Nanobody substitutions against Motility protein B

The target is the OmpA-like domain of Motility protein B from Escherichia coli O157:H7.

Target sequence: LRIQIIDSQNRPMFRTGSADVEPYMRDILRAIAPVLNGIPNRISLSGHTDDFPYASGEKGYSNWELSADRANASRRELMVGGLDSGKVLRVVGMAATMRLSDRGPDDAVNRRISLLVLNKQ

Starting nanobody, numbered sequentially: EVQLVESGGGVVQPGGSLRLSCAASGFTFSDYVMYWYRQAAGIERELIAAIRASGGTLYVDSVKGRFTISRDNSENTMYLQMNSLRAEDTGLYYCARLDIDRRGGEYIIFGLSWGQGTLVTVSS

Backbone model:
């Protein structure tokens, strides 16, 4: 089971080129934390970017770093929203490697945070 | 169209009580987790309580024991009973619904729907 939190054209989740969580995204993350606590499964939390080159040009900081940092910032906001400490199994940055189909590599819909609800054994 | 209308705000003294209501329309209310948020001047909007479709509740620490969230699915209405009010509880109170769609075995969260808010002022 996958949960996708996607960027809105009028309400971005993160400031451009940054892992700083916008108030709109903070509100969403804090709303979903109690829902996630209501299920027994753990989750994998992934960050994704569009395929635009990272424009700042700093060496060593790419869409790989940005997506991982955004995923981790999202994890922190979920924790503030009351997510149980053992709920997150892993945090992953995916850069632009997992595009949603039919929208082109630079489409804003590819900028997202994905939660994978993991099977319990 | 999703509509959420808050009511019940007003001016009360510290230690007083208020009961807020959120009337919902335009969606199947009983299927959704519903939320109360508040926003004080100069502060980011904060979640304070949530109630699941099944009736399960969650509260942030600052309101636990003082606030009670409830819902009446037959009237499409959510409530917030606020007791032992403090000056720090002053703010604009919003009800909210998570905007969520199901597509092909996935859930897509694309936002929150908000009411316009009801003002609560706690002053001596």
């Amino acid at each position: 089971l996958r949960i996708q939190i996607i960027d809105s054209q009028n309400r971005p989740m993160f400031r451009t080129g940054s892992a700083d969580v916008e108030p709109y995204m903070r509100d969403i993350l804090r709303a979903i934390a109690p829902v996630l606590n209501g299920i027994p499964n753990r989750i994998s939390l992934s960050g994704h970017t569009d395929d635009f080159p990272y424009a700042s040009g700093e060496k060593g900081y790419s869409n790989w770093e940005l997506s991982a940092d955004r995923a981790n910032a999202s994890r922190r906001e979920l924790m503030v929203g009351g997510l149980d400490s053992g709920k997150v199994l892993r945090v992953v940055g995916m850069a632009a490697t997992m595009r949603l189909s039919d929208r082109g590599p630079d489409d804003a819909v590819n900028r997202r945070i994905s939660l994978l609800v993991l099977n319990k054994q | 169209e999703v509509q959420l209308v808050e009511s019940g705000g007003g001016v009360v003294q510290p230690g007083g009580s208020l009961r807020l209501s959120c009337a919902a329309s335009g969606f199947t209310f009983s299927d959704y987790v519903m939320y109360w948020y508040r926003q004080a001047a100069g502060i980011e909007r904060e979640l304070i309580a949530a109630i699941r479709a099944s009736g399960g509740t969650l509260y942030v620490d600052s309101v636990k024991g003082r606030f009670t969230i409830s819902r009446d699915n037959s009237e499409n209405t959510m409530y917030l009973q606020m007791n032992s009010l403090r000056a720090e509880d002053t703010g604009l109170y919003y009800c909210a619904r998570l905007d969520i769609d199901r597509r092909g075995g996935e859930y897509i969260i694309f936002g929150l729907s908000w009411g316009q808010g009801t003002l609560v002022t706690v002053s001596s």

All structures and binding changes described here are computational predictions, not experimental observations.

Trial 1. F110->Y, in CDR3, leaves predicted binding about the same. The ring trades contact with target I6 for target S8, while the backbone keeps its hydrogen bond to target Y24 and adds one to S8. These changes may offset each other. The starting design remains the parent sequence.

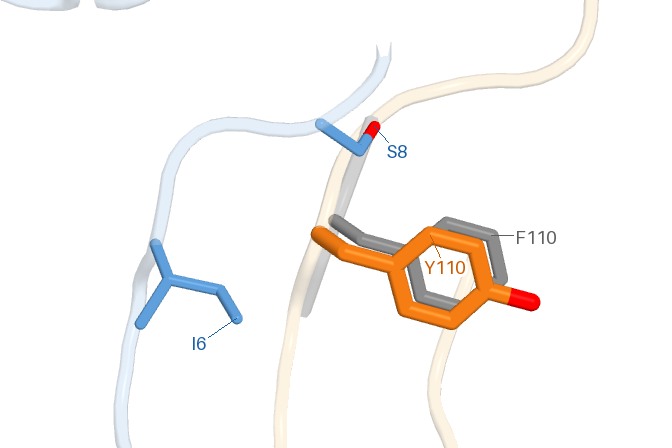
F110->Y with target I6 and S8, showing the old side chain in gray, the new one in orange and target residues in blue. Dashes in these pictures mark polar contacts in a single prediction; the discussion ignores those that don't recur across predictions.

Trial 2. D101->Y, in CDR3, is predicted to strengthen binding. Neither aspartate nor tyrosine touches the target consistently, so the contacts do not explain the gain. Y101 enters the parent sequence.

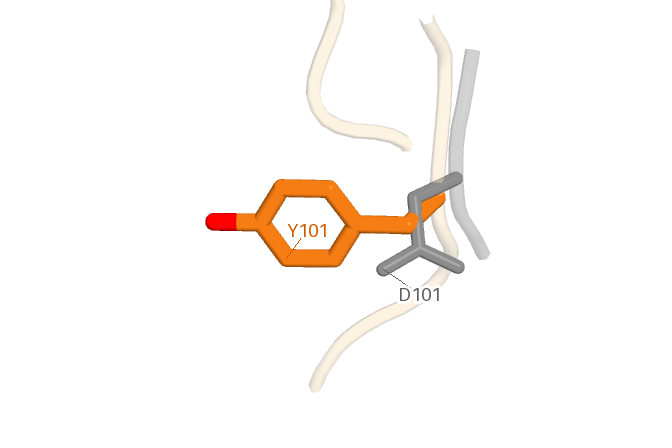
D101->Y, with no target residue close enough to draw.

Trial 3. D31->S, in CDR1, is computed to be neutral and is not kept. Neither residue makes a lasting target contact. Elsewhere, binder Y107 gains contact with target I3, while binder R103 and E106 lose polar links to target D102 and Q4, respectively.

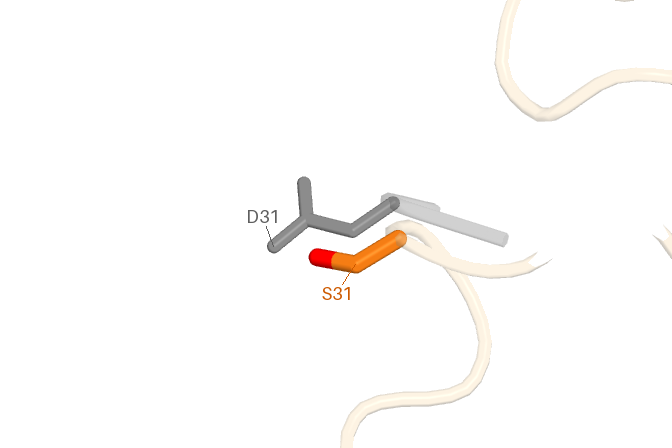
D31->S, with no target residue within drawing range.

Trial 4. Y107->F, in CDR3, performs like the parent sequence in silico and is set aside. Both rings rest against target L1, and the backbone hydrogen bonds with target R2 and Q4 persist, suggesting that the hydroxyl contributes little.

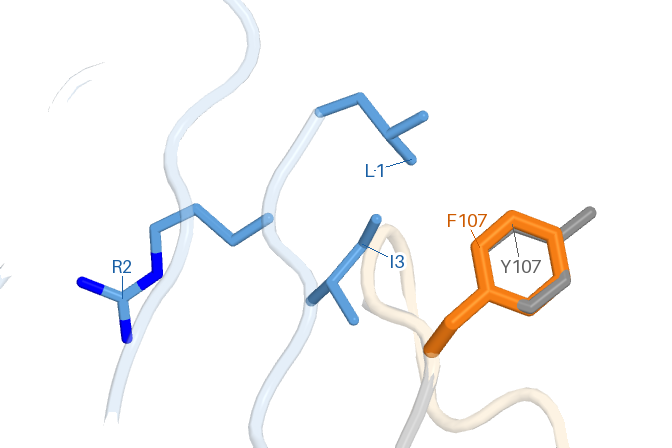
Y107->F with target L1, R2 and I3.

Trial 5. With L58->W + L112->Q, the modelled interaction gets slightly stronger. In CDR2, tryptophan takes over leucine's contact with target P34, and in CDR3, glutamine still lies against D27 and I28 of a target helix. Binder I109 now reaches target I28, although framework Y37 and W114 lose their contacts with target D27. An aromatic face suits proline, and an amide suits a partly polar surface, but neither substitution can be credited alone. Both are carried forward.

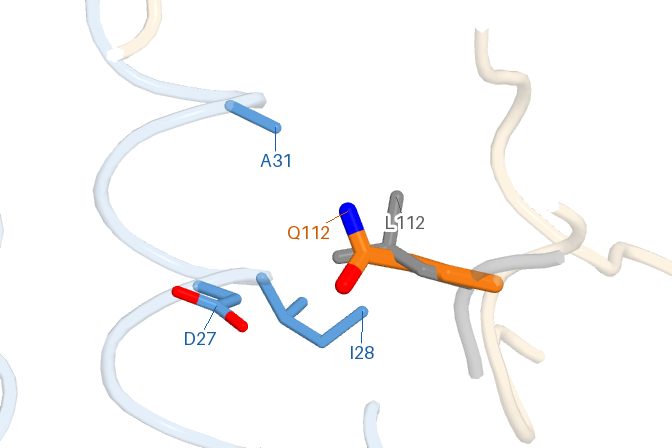
L112->Q with target D27, I28 and A31.

Trial 6. I109->R + F110->L, both in CDR3, is computed to be strongly unfavorable. In the parent sequence, I109 sits among target I3, I5 and I28 and pairs its backbone with target Q4 and I6. The variant shifts its pose: binder L110 takes over target I5 and I28, while the new arginine lies along target I6 and S8, near the like-charged target R103. The hydrophobic patch plausibly rejects a charge, making the loop slip. Neither substitution is kept.

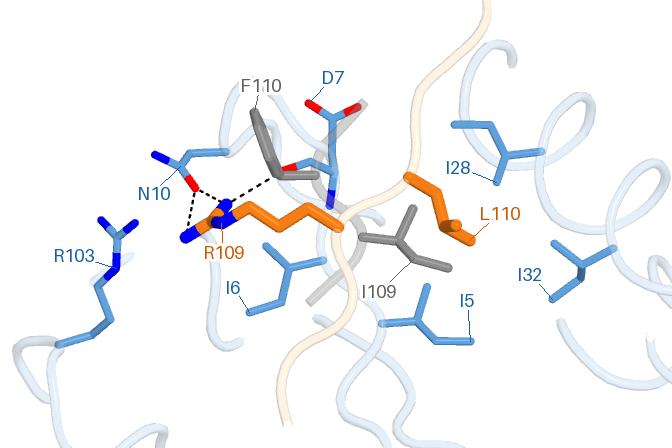
I109->R + F110->L with target residues including I5, I6, I28 and R103.

Trial 7. I109->Y + Q112->N, in CDR3, underperforms by a wide margin in silico and is dropped. The variant cannot be placed reliably on the target, so its contacts are unknown. Tyrosine may be too bulky for the patch at target I3, I5 and I28, and asparagine may fall short of target D27 and I28, but the effects cannot be separated.

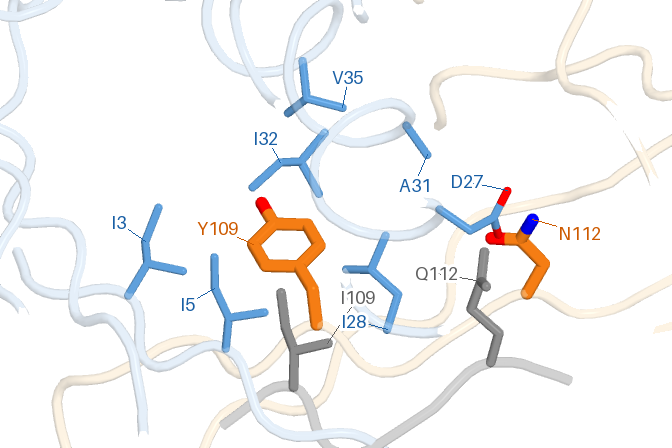
I109->Y + Q112->N with target residues including I3, I5, D27 and I28.

Trial 8. E106->L, in CDR3, is predicted to weaken binding greatly. The glutamate forms a salt bridge with target R2 and a hydrogen bond with target Q4. A leucine side chain can supply neither, which may be why no dependable binding arrangement emerges. The parent sequence keeps E106.

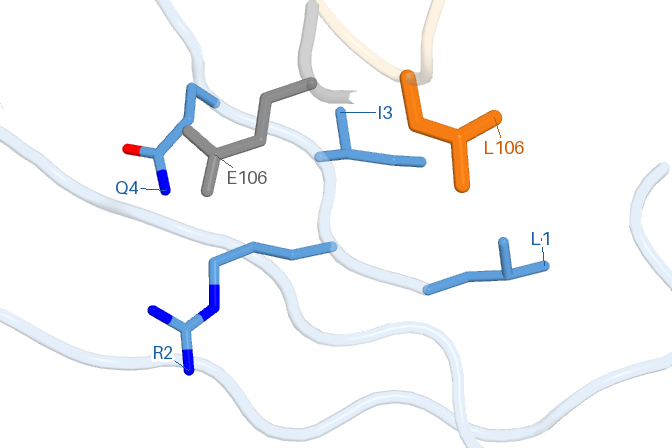
E106->L with target L1, R2, I3 and Q4.

Trial 9. For I108->Y, in CDR3, the predicted effect is positive. Tyrosine retains isoleucine's contacts with target Q4 and I6 and extends to target L100 and V109. Binder Y101 also comes against target I6, while binder Q112 loses touch with target D27. The larger ring probably helps by covering hydrophobic surface beyond isoleucine's reach. Y108 joins the parent sequence.

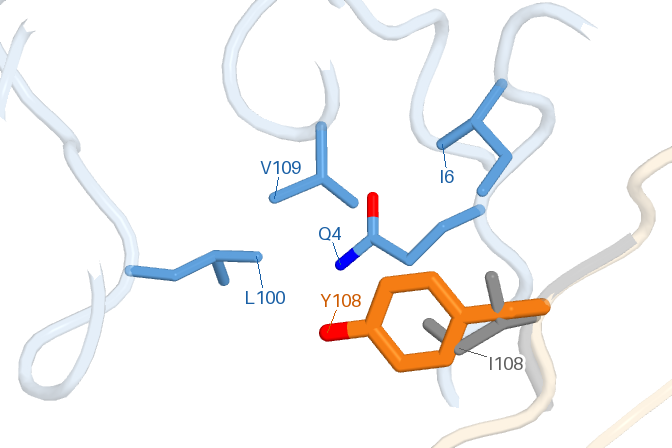
I108->Y with target Q4, I6, L100 and V109.

Trial 10. V33->F, in CDR1, makes the modelled interaction much weaker and is not adopted. Both side chains touch target V35, and binder Y37, R52 and L98 even gain contacts along the same helix, so the contacts do not account for the loss. The ring may simply be too large for the space.

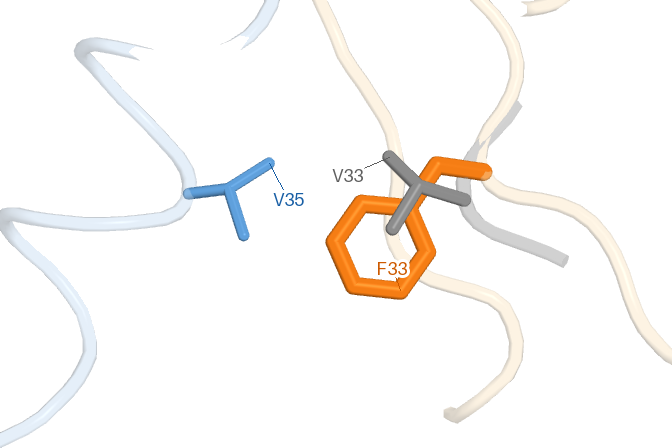
V33->F with target V35.

Trial 11. Y108->N has a large negative predicted effect. Asparagine hydrogen-bonds to target Q4 and still touches target I6, but no longer reaches target L100 or V109. Binder Y101 and F110 also lose contact with I6. Together with trial 9, this suggests that broad nonpolar coverage matters more here than an added hydrogen bond. Y108 stays.

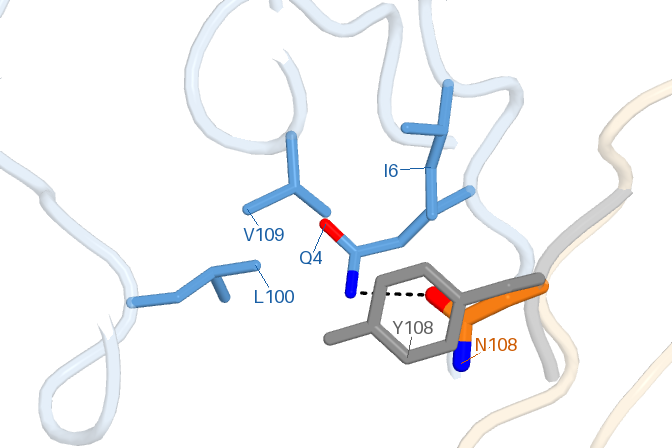
Y108->N with target Q4, I6, L100 and V109.

Trial 12. R103->D + Y107->F, in CDR3, slightly underperforms the parent sequence in silico and is not kept. Binder R103 forms a salt bridge with target D102 but also sits near the target's own R103. Aspartate gives up that bridge and only grazes the target arginine, and framework E44 loses its salt bridge with target R26. Binder F107 preserves the tyrosine's contacts and is neutral alone in trial 4, so the charge reversal is the likelier cause.

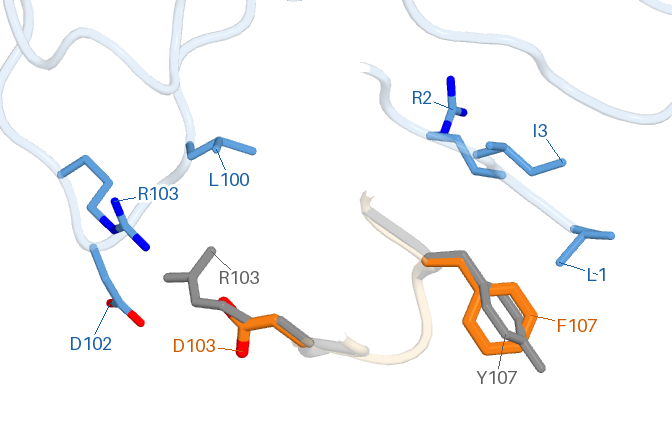
R103->D + Y107->F with target L1, R2, I3, L100, D102 and R103.

Trial 13. E106->T + I109->S is computed to be highly unfavorable, and the parent sequence stands. No trustworthy pose is available to inspect. Threonine lacks the charge that pairs with target R2, and serine offers little to target I3, I5 and I28, so either loss or both could be responsible.

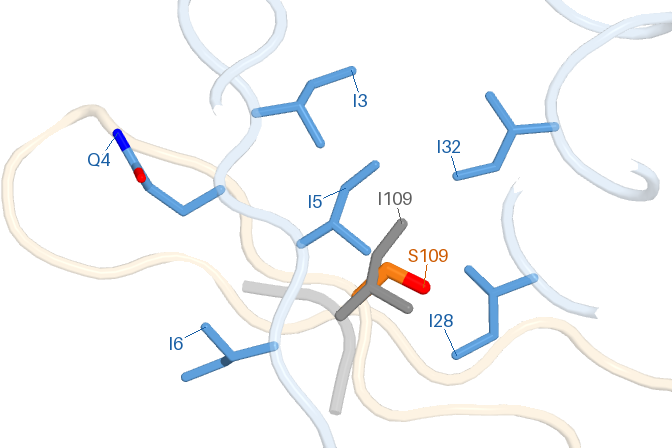
I109->S with target I3, Q4, I5, I6, I28 and I32.

Trial 14. L98->A + I109->S, in CDR3, is predicted to weaken binding sharply and is discarded. The binder's placement is again uncertain. In the parent sequence, L98 only brushes target I28, A31 and I32, whereas I109 is well seated in the hydrophobic patch. That points toward the serine, though no trial isolates it.

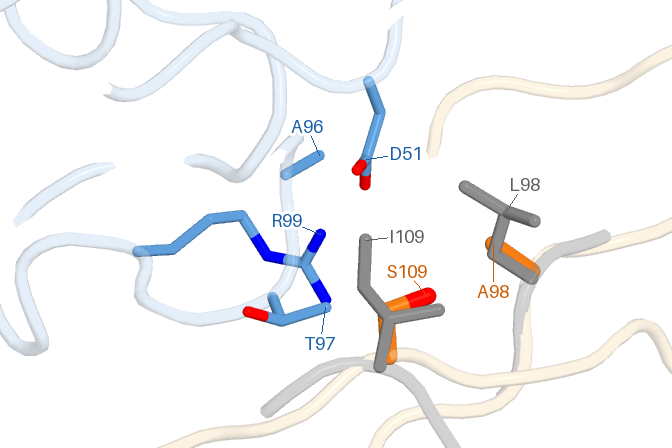
L98->A + I109->S, with the old binder laid onto the new pose beside target D51, A96, T97 and R99.

Trial 15. R103->W leaves the modelled interaction essentially unchanged and is not carried forward. Tryptophan leans against target D102 in place of the salt bridge, and the like-charge pairing with target R103 disappears. Lost attraction and relieved repulsion may roughly cancel.

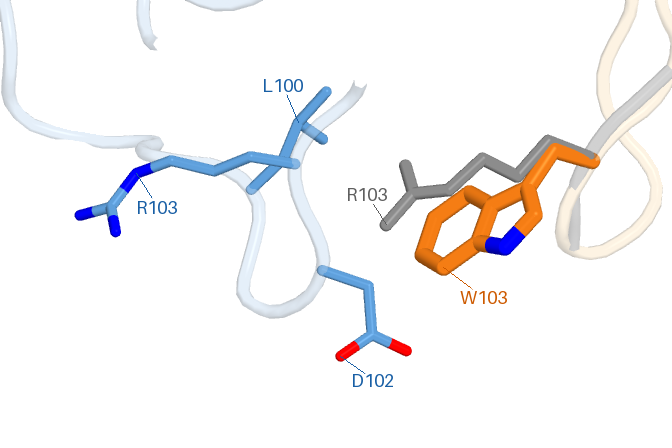
R103->W with target L100, D102 and R103.

Trial 16. For Y107->L, the predicted effect is neutral, and the parent sequence is retained. Leucine loses the contact with target L1 but keeps the backbone hydrogen bonds with target R2 and Q4. As in trial 4, the main chain appears to matter more than the side chain.

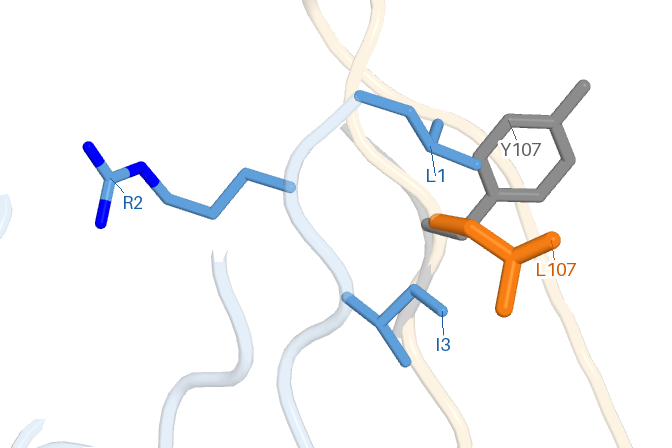
Y107->L with target L1, R2 and I3.

The best design of the series is the variant from trial 9, which carries L58->W + D101->Y + I108->Y + L112->Q. It far outperforms the starting design in silico, and its interface is predicted with confidence.

Final sequence: EVQLVESGGGVVQPGGSLRLSCAASGFTFSDYVMYWYRQAAGIERELIAAIRASGGTWYVDSVKGRFTISRDNSENTMYLQMNSLRAEDTGLYYCARLDIYRRGGEYYIFGQSWGQGTLVTVSS

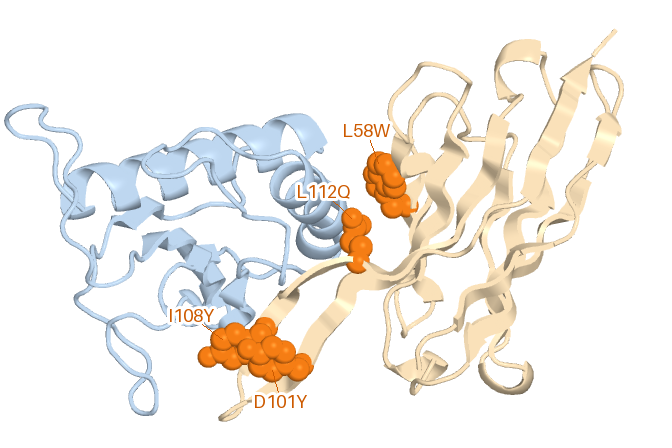
The whole final complex, with the target in pale blue, the binder in pale orange and side chains that differ from the start as orange spheres.

The predictions favor a binder whose CDR3 pairs, backbone to backbone, with target R2, Q4 and I6. Along this stretch they favor glutamate at binder position 106, facing target R2 and Q4, and a large aromatic at 108, where tyrosine reaches target L100 and V109. A branched hydrophobic residue at binder position 109 appears to suit target I3, I5 and I28: every replacement of the isoleucine fares much worse, though always alongside another substitution. Tyrosine is also preferred to aspartate at binder position 101, for reasons that remain unclear.

Around the target helix, the favored design sets the small V33 against target V35, Y35 against target A31 and W58 against target P34, with E44 pairing with target R26. The slight gain with W58 cannot be separated from Q112. There is latitude at binder positions 31 (serine), 103 (tryptophan), 107 (phenylalanine or leucine) and 110 (tyrosine). The predictions argue against a bulky ring at binder position 33, a nonpolar residue at 106 and a small polar one at 108, and probably against a charged, small polar or bulky aromatic residue at 109.